Biochemist: The target is the sugar-specific transcriptional regulator TrmB from Haloferacales: MVTTHADAANTPDAAAAEVDAETPMTQLPDGVSSPRAKLVYLYLATHGAVCEDALCDGLSMKRISLYSILKTLREAGHVEKLDGRYALV

The starting antibody Fv, numbered sequentially along each chain, is: VH: QVQLVQSGAEVKKPGASVKVSCKASGYNFTRRAINWMRQAPGQGLEWMGWIYAKYDMIKYADKFQGRVTFTLDTSISTAYMELSRLRSDDTAVYYCARPDRYKTGLLYWGQGTLVTVSS VL: DVVMTQSPLSLPVTLGQPASISCRSSQSLLEDDPDSDLHWYLQKPGQSPQLLIYKVSNRFSGVPDRFSGSGSGTDFTLKISRVEAEDVGVYYCMQRLDGIITFGQGTKLEIK

Predicted complex (target, then binder):
Amino acid sequence: MVTTHADAANTPDAAAAEVDAETPMTQLPDGVSSPRAKLVYLYLATHGAVCEDALCDGLSMKRISLYSILKTLREAGHVEKLDGRYALV
Amino acid sequence: QVQLVQSGAEVKKPGASVKVSCKASGYNFTRRAINWMRQAPGQGLEWMGWIYAKYDMIKYADKFQGRVTFTLDTSISTAYMELSRLRSDDTAVYYCARPDRYKTGLLYWGQGTLVTVSS
Amino acid sequence: DVVMTQSPLSLPVTLGQPASISCRSSQSLLEDDPDSDLHWYLQKPGQSPQLLIYKVSNRFSGVPDRFSGSGSGTDFTLKISRVEAEDVGVYYCMQRLDGIITFGQGTKLEIK
Repeated sequence: MVTTHADAANTPDAAAAEVDAETPMTQLPDGVSSPRAKLVYLYLATHGAVCEDALCDGLSMKRISLYSILKTLREAGHVEKLDGRYALV
Repeated sequence: QVQLVQSGAEVKKPGASVKVSCKASGYNFTRRAINWMRQAPGQGLEWMGWIYAKYDMIKYADKFQGRVTFTLDTSISTAYMELSRLRSDDTAVYYCARPDRYKTGLLYWGQGTLVTVSS
Repeated sequence: DVVMTQSPLSLPVTLGQPASISCRSSQSLLEDDPDSDLHWYLQKPGQSPQLLIYKVSNRFSGVPDRFSGSGSGTDFTLKISRVEAEDVGVYYCMQRLDGIITFGQGTKLEIK
């Protein structure tokens, strides 16, 4: 896994202005390396906040594989779980 | 320069409703959830729920389900919390807050809005 | 919901002495659950809460190094190595899981 750990990303400054930008569809963040992780990321980018069943069905993916991919994306800070749905951060 | 500015103090009678506003600036308003908390005099912080414009999602804490309503006006980057059927034990300072992008918890807080419910 | 329990609820401290605040969760904040975060806040008198420690042990920008956090599983601790007058206020632990937030009851730190 390629590390994308930058000091600025892990040391927030309350005095600094925050500009939230949406990730473009043509730009995947670092640390989204496997083809299946890229598919999950792009699916969420196009469909918004989506429950696990919809992700399984939409991607024709086994739950155990999907769970592992989602866990990796959440650990990397790219996906969050909100009230039973997965969404890009 | 992320800033959350809340509406002013309110005095209400039991049975009424109150609507507190939270105007956001310095970021893309729709990209982060607005969380609502309250704090009764001399008491701890209590989470009431959140609203998230980007995903059109709302979560209410169980205690407030049925009495609280969160809304947004994205054209003026403002979130609203309305609490109905007020009781004297709803007297509290109400806060809005949003998380940081890096998941550091609730980083930016409004200044608080005192709502007093008295006969 | 996760219940967060702080102790003590009232903490009188002599200036310059150490202080320690405990926070216990009703369920493990699992190491493998990336959404399970524990943070510490200080609310000074008359102010909104402010972030002190995020993700158990990380000091937020501008927080003095006399503050430290530690813990895992269900048991978490905030320590102040030498209490100063500006440290007066109420300390809260906070967790978030699946978008649901829970605060501890608060610990009121006072100079005796």

Structural biologist: All structures and binding outcomes here come from computed models of the complex, not measurements.

Biochemist: VH P99, in CDR-H3, has no stable target contact. Predict the consequence of P99V for engagement.

Structural biologist: Probably no change. Valine finds no partner either, and the starting sequence remains the working design.

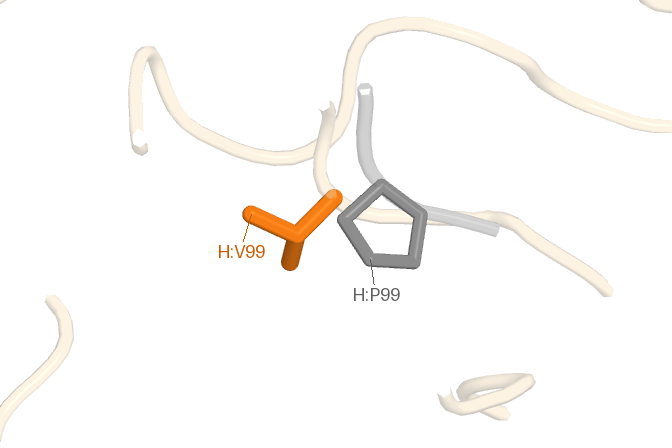
VH P99V, with the old side chain gray and the new orange; target residues, blue when drawn, are out of range. The close-ups each come from a single predicted structure, whose polar contacts are dashed; a bond that most other predictions lack is treated as absent in the text.

Biochemist: VH Y27 in CDR-H1 grazes target E18, and VH W50 in CDR-H2 rests against target L82. How's binding affected by Y27N/W50L?

Structural biologist: Negatively, the prediction says, with no reliable pose. Leucine may cover L82 less well than the broad tryptophan ring, but either change could be responsible. Neither is kept.

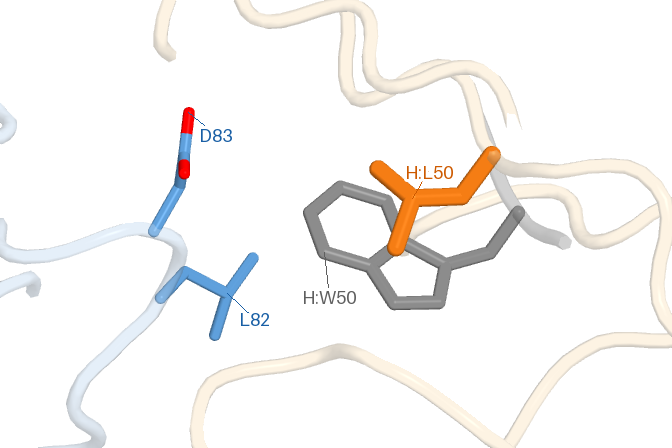
VH W50L beside target L82 and D83.

Biochemist: VH T30, in CDR-H1, has no lasting contact. Indicate whether T30V raises, lowers or preserves binding.

Structural biologist: It should preserve it. Valine also stays off the target, though VH Y102 now meets target N10. The working design keeps threonine.

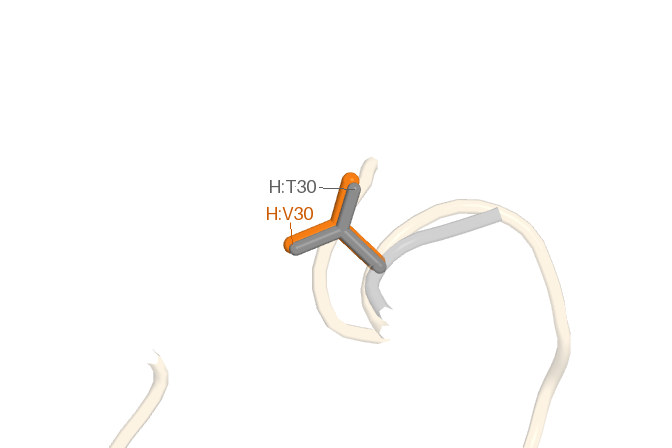
VH T30V, with no target residue nearby.

Biochemist: VH M57 in CDR-H2 lies against target L82 and R85, while VH K103 in CDR-H3 hydrogen-bonds to the target backbone at R74 and V79. Is M57D/K103M likely to make the binder stickier?

Structural biologist: No, likely far less sticky, so both are dropped. No dependable pose emerges. Aspartate puts a charge where nonpolar packing was, and methionine cannot donate lysine's hydrogen bonds; either could be costly.

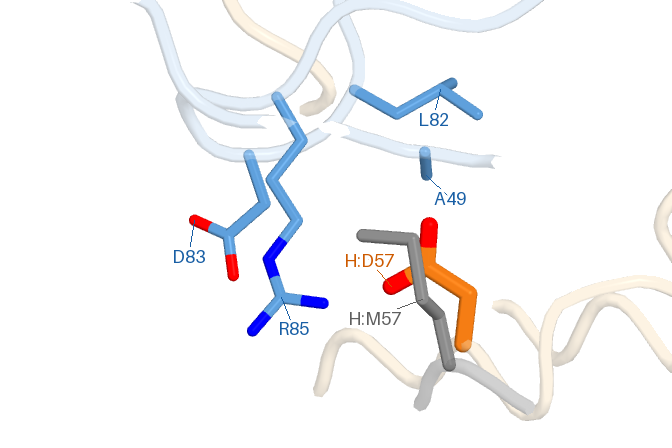
VH M57D laid onto the earlier pose, with target A49, L82, D83 and R85.

Biochemist: VH Y108, in CDR-H3, leans on target A14. What is the expected affinity change for Y108L?

Structural biologist: None to speak of. The pose shifts and leucine holds no contact, suggesting that this packing is dispensable. Tyrosine stays.

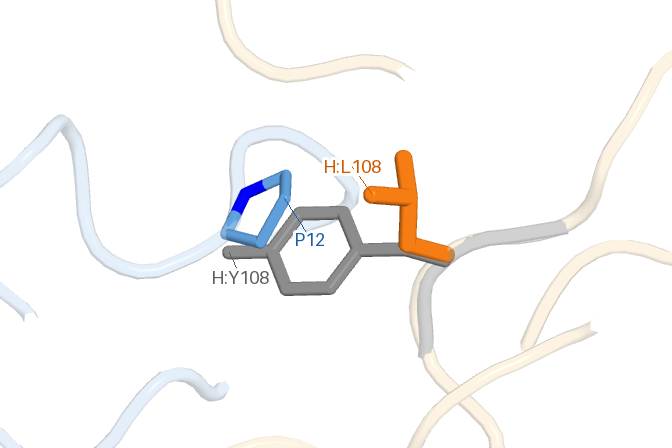
VH Y108L near target P12, with the old binder laid onto the new pose.

Biochemist: VH I58, in CDR-H2, has no regular partner on the target. Is I58T likely to harm binding?

Structural biologist: No, likely neutral. Threonine has none either, which may be why its polarity is tolerated. It isn't adopted.

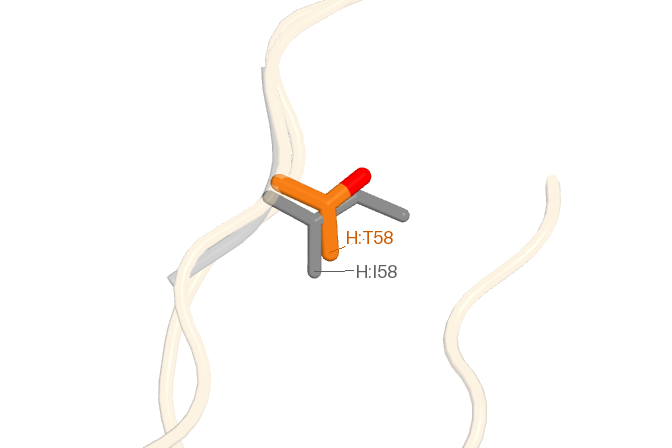
VH I58T, with no target residue in range.

Biochemist: VH Y55, in CDR-H2, covers target G48, A49 and A87 and hydrogen-bonds to the backbone of target L88. Predict the consequence of Y55F.

Structural biologist: Probably weaker engagement, so tyrosine stays. The pose is uncertain, but phenylalanine lacks only the hydroxyl, which suggests that the hydrogen bond helps seat the ring.

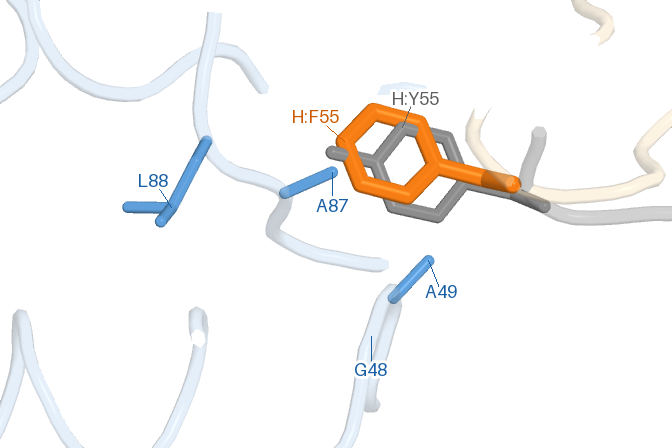
VH Y55F with target G48, A49, A87 and L88.

Biochemist: VH A33, in CDR-H1, makes no consistent contact. How's binding affected by A33P?

Structural biologist: Positively, in the model, and A33P joins the working design. The pose moves, yet proline makes no consistent contact either. It may stiffen the loop in a useful shape, but the contacts don't explain the gain.

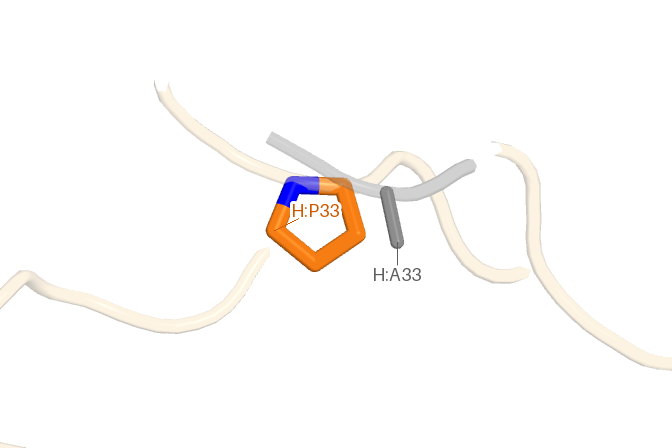
VH A33P, with no target residue close enough to draw.

Biochemist: With that proline nearby, VH T30 still sits off the target. Does T30V now raise, lower or preserve binding?

Structural biologist: It's predicted to preserve it again. Valine remains unengaged, although the binder shifts and VL D35 packs against target R74. The change is left out.

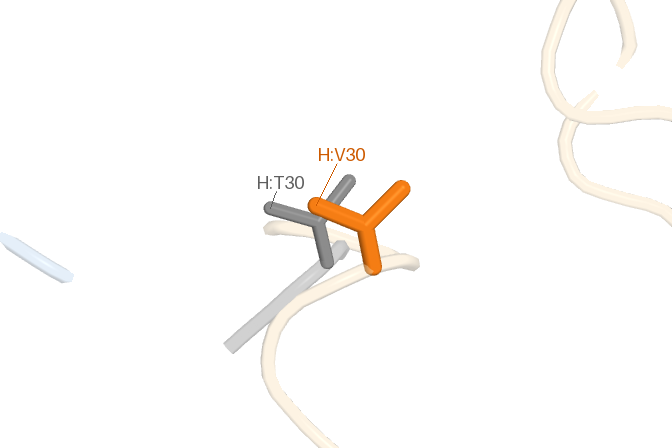
VH T30V, again without target neighbours.

Biochemist: VH K54 in CDR-H2 brushes target L88, and VL S36 in CDR-L1 has no stable contact. Is K54R/S36N likely to make the binder stickier?

Structural biologist: Yes, likely stickier, and both carry forward. Arginine lightly touches target L88 and V89, while asparagine finds no partner. The pose adjusts, and VL framework Y54 loses its packing against target P12. Arginine's reach may help, but these faint contacts explain little, and neither change can be credited alone.

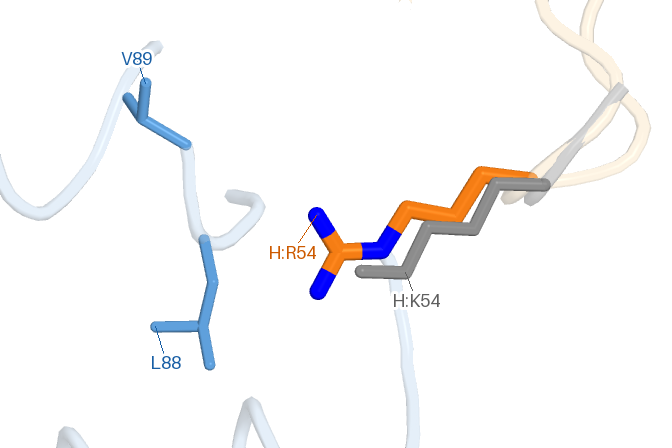
VH K54R near target L88 and V89, with the old binder laid onto the new pose.

Biochemist: VH R31 in CDR-H1 packs against target E22 and forms a salt bridge with it. VH Y55 still holds target G48, A49, A87 and the L88 backbone. What is the expected affinity change for R31N/Y55I?

Structural biologist: A predicted decrease, so neither is kept. Asparagine only skims target A21, and isoleucine retains the packing without the hydrogen bond. In the shifted pose, VH R54 bonds to the L88 backbone, VH Y102 meets target A15 and VL D32 pairs with target K71, while VH M57 leaves target L82. Those gains apparently don't offset the losses. That fits Y55F, though the missing E22 salt bridge may also matter.

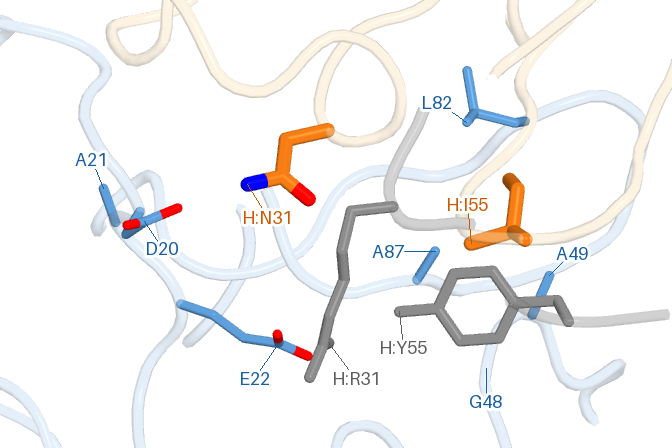
VH R31N/Y55I with target A21, E22, G48, A49 and A87.

Biochemist: VH M57 sits against target L82 and R85, and VH R101 in CDR-H3 just reaches target E18, V19 and V89. Is M57E/R101T likely to be harmful?

Structural biologist: Yes, likely very harmful, with no trustworthy pose. The working design stands. Both acids at VH 57 accompany large drops, perhaps because a carboxylate suits neither the target's greasy L82 nor its acidic D83. But each variant also removes a positive charge from CDR-H3, so the cause isn't isolated.

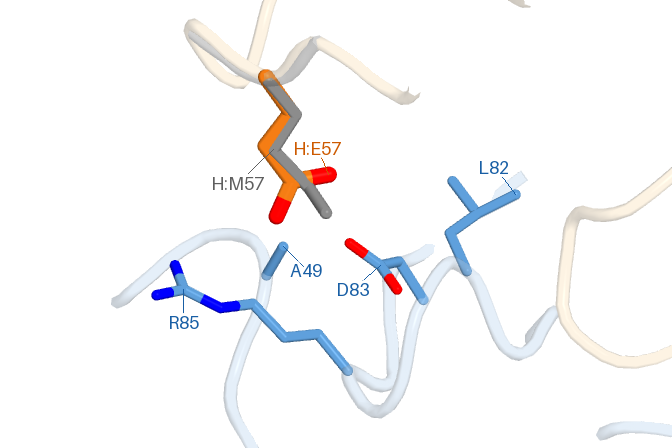
VH M57E laid onto the earlier pose, with target A49, L82, D83 and R85.

Biochemist: VH Y52, in CDR-H2, presses on target L82. Predict the consequence of Y52L.

Structural biologist: Probably much weaker engagement, so tyrosine stays. Leucine hardly reaches L82, and as the binder moves, packing is lost between VH K59 and target D83, VL D35 and target E80, and VL D98 and target K81. The ring seems to brace both chains against this stretch.

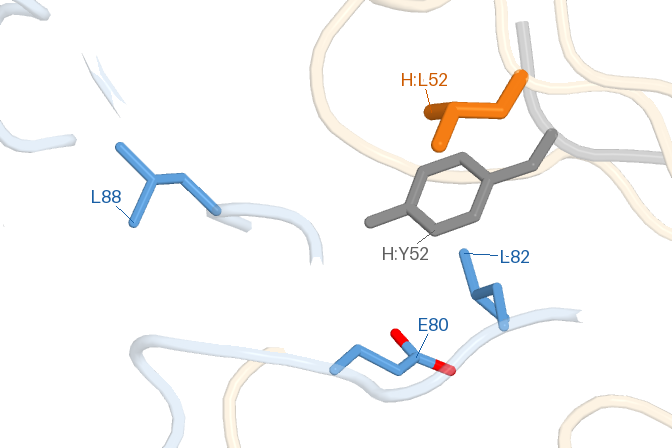
VH Y52L with target E80, L82 and L88.

Biochemist: VH R101 grazes target E18, V19 and V89, while VL R59 in CDR-L2 has no lasting contact. How's binding affected by R101Y/R59G?

Structural biologist: It isn't, really, by prediction. The pose shifts, tyrosine brushes only V89, and glycine has no partner. Neither arginine looks essential, but the working design keeps both.

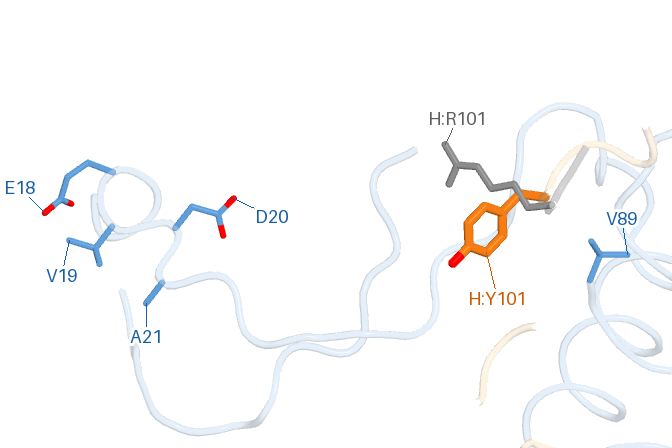
VH R101Y with target E18, V19, D20, A21 and V89.

Biochemist: VL L97 and I100, in CDR-L3, both lack stable contacts. Indicate whether L97D/I100R raises, lowers or preserves binding.

Structural biologist: It's predicted to raise it, and both changes are kept. Neither new residue engages the target directly. The binder resettles: VH W50 gains packing against target D83 and VH K103 against target E80, while VH M57 leaves target L82 and VL D35 approaches the like-charged E80. The benefit may come through loop shape, and can't be assigned to either change.

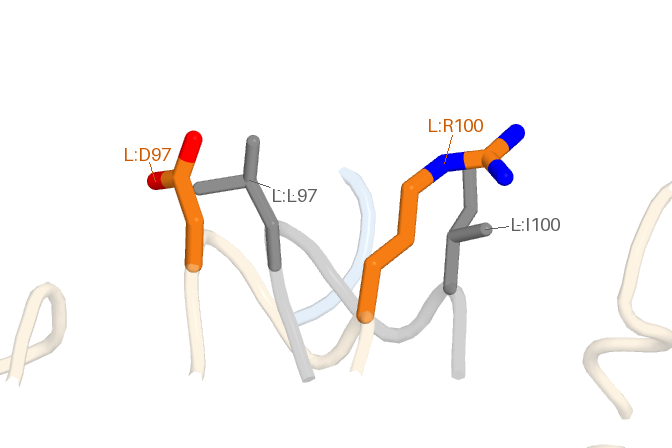
VL L97D/I100R, with no target residue nearby.

Biochemist: Which design comes out best overall?

Structural biologist: The one carrying VH A33P/K54R and VL S36N/L97D/I100R. Its predicted binding is far better than the starting design's, with moderate confidence in the interface: VH: QVQLVQSGAEVKKPGASVKVSCKASGYNFTRRPINWMRQAPGQGLEWMGWIYARYDMIKYADKFQGRVTFTLDTSISTAYMELSRLRSDDTAVYYCARPDRYKTGLLYWGQGTLVTVSS VL: DVVMTQSPLSLPVTLGQPASISCRSSQSLLEDDPDNDLHWYLQKPGQSPQLLIYKVSNRFSGVPDRFSGSGSGTDFTLKISRVEAEDVGVYYCMQRDDGRITFGQGTKLEIK

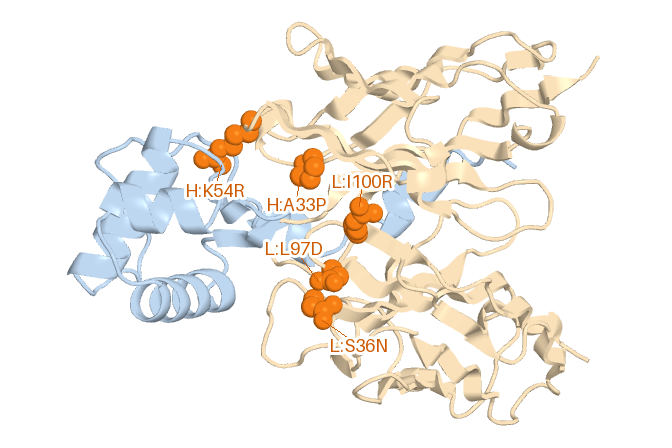
The final complex, with the target pale blue, the binder pale orange and the changed side chains as orange spheres.

Biochemist: So what does this target want from a binder?

Structural biologist: The predictions favor aromatic rings in CDR-H2: VH Y52 against target L82, probably helped by VH W50, and VH Y55 over target G48, A49 and A87, with its hydroxyl reaching the L88 backbone.

Around them, the models pair opposite charges: VH R32 and R98 with target E18, VH K59 with target D83, and VL D33 and D35 with target R74. VH K103 bonds to the target backbone at R74 and V79, and VL D98 does so at D83 and G84. No variant isolates these polar contacts.

The predictions argue against leucine at VH 52, losing the hydroxyl at VH 55 and, less certainly, replacing the nonpolar VH M57 with an acid. They favor keeping those anchors while varying loop positions that make little or no contact.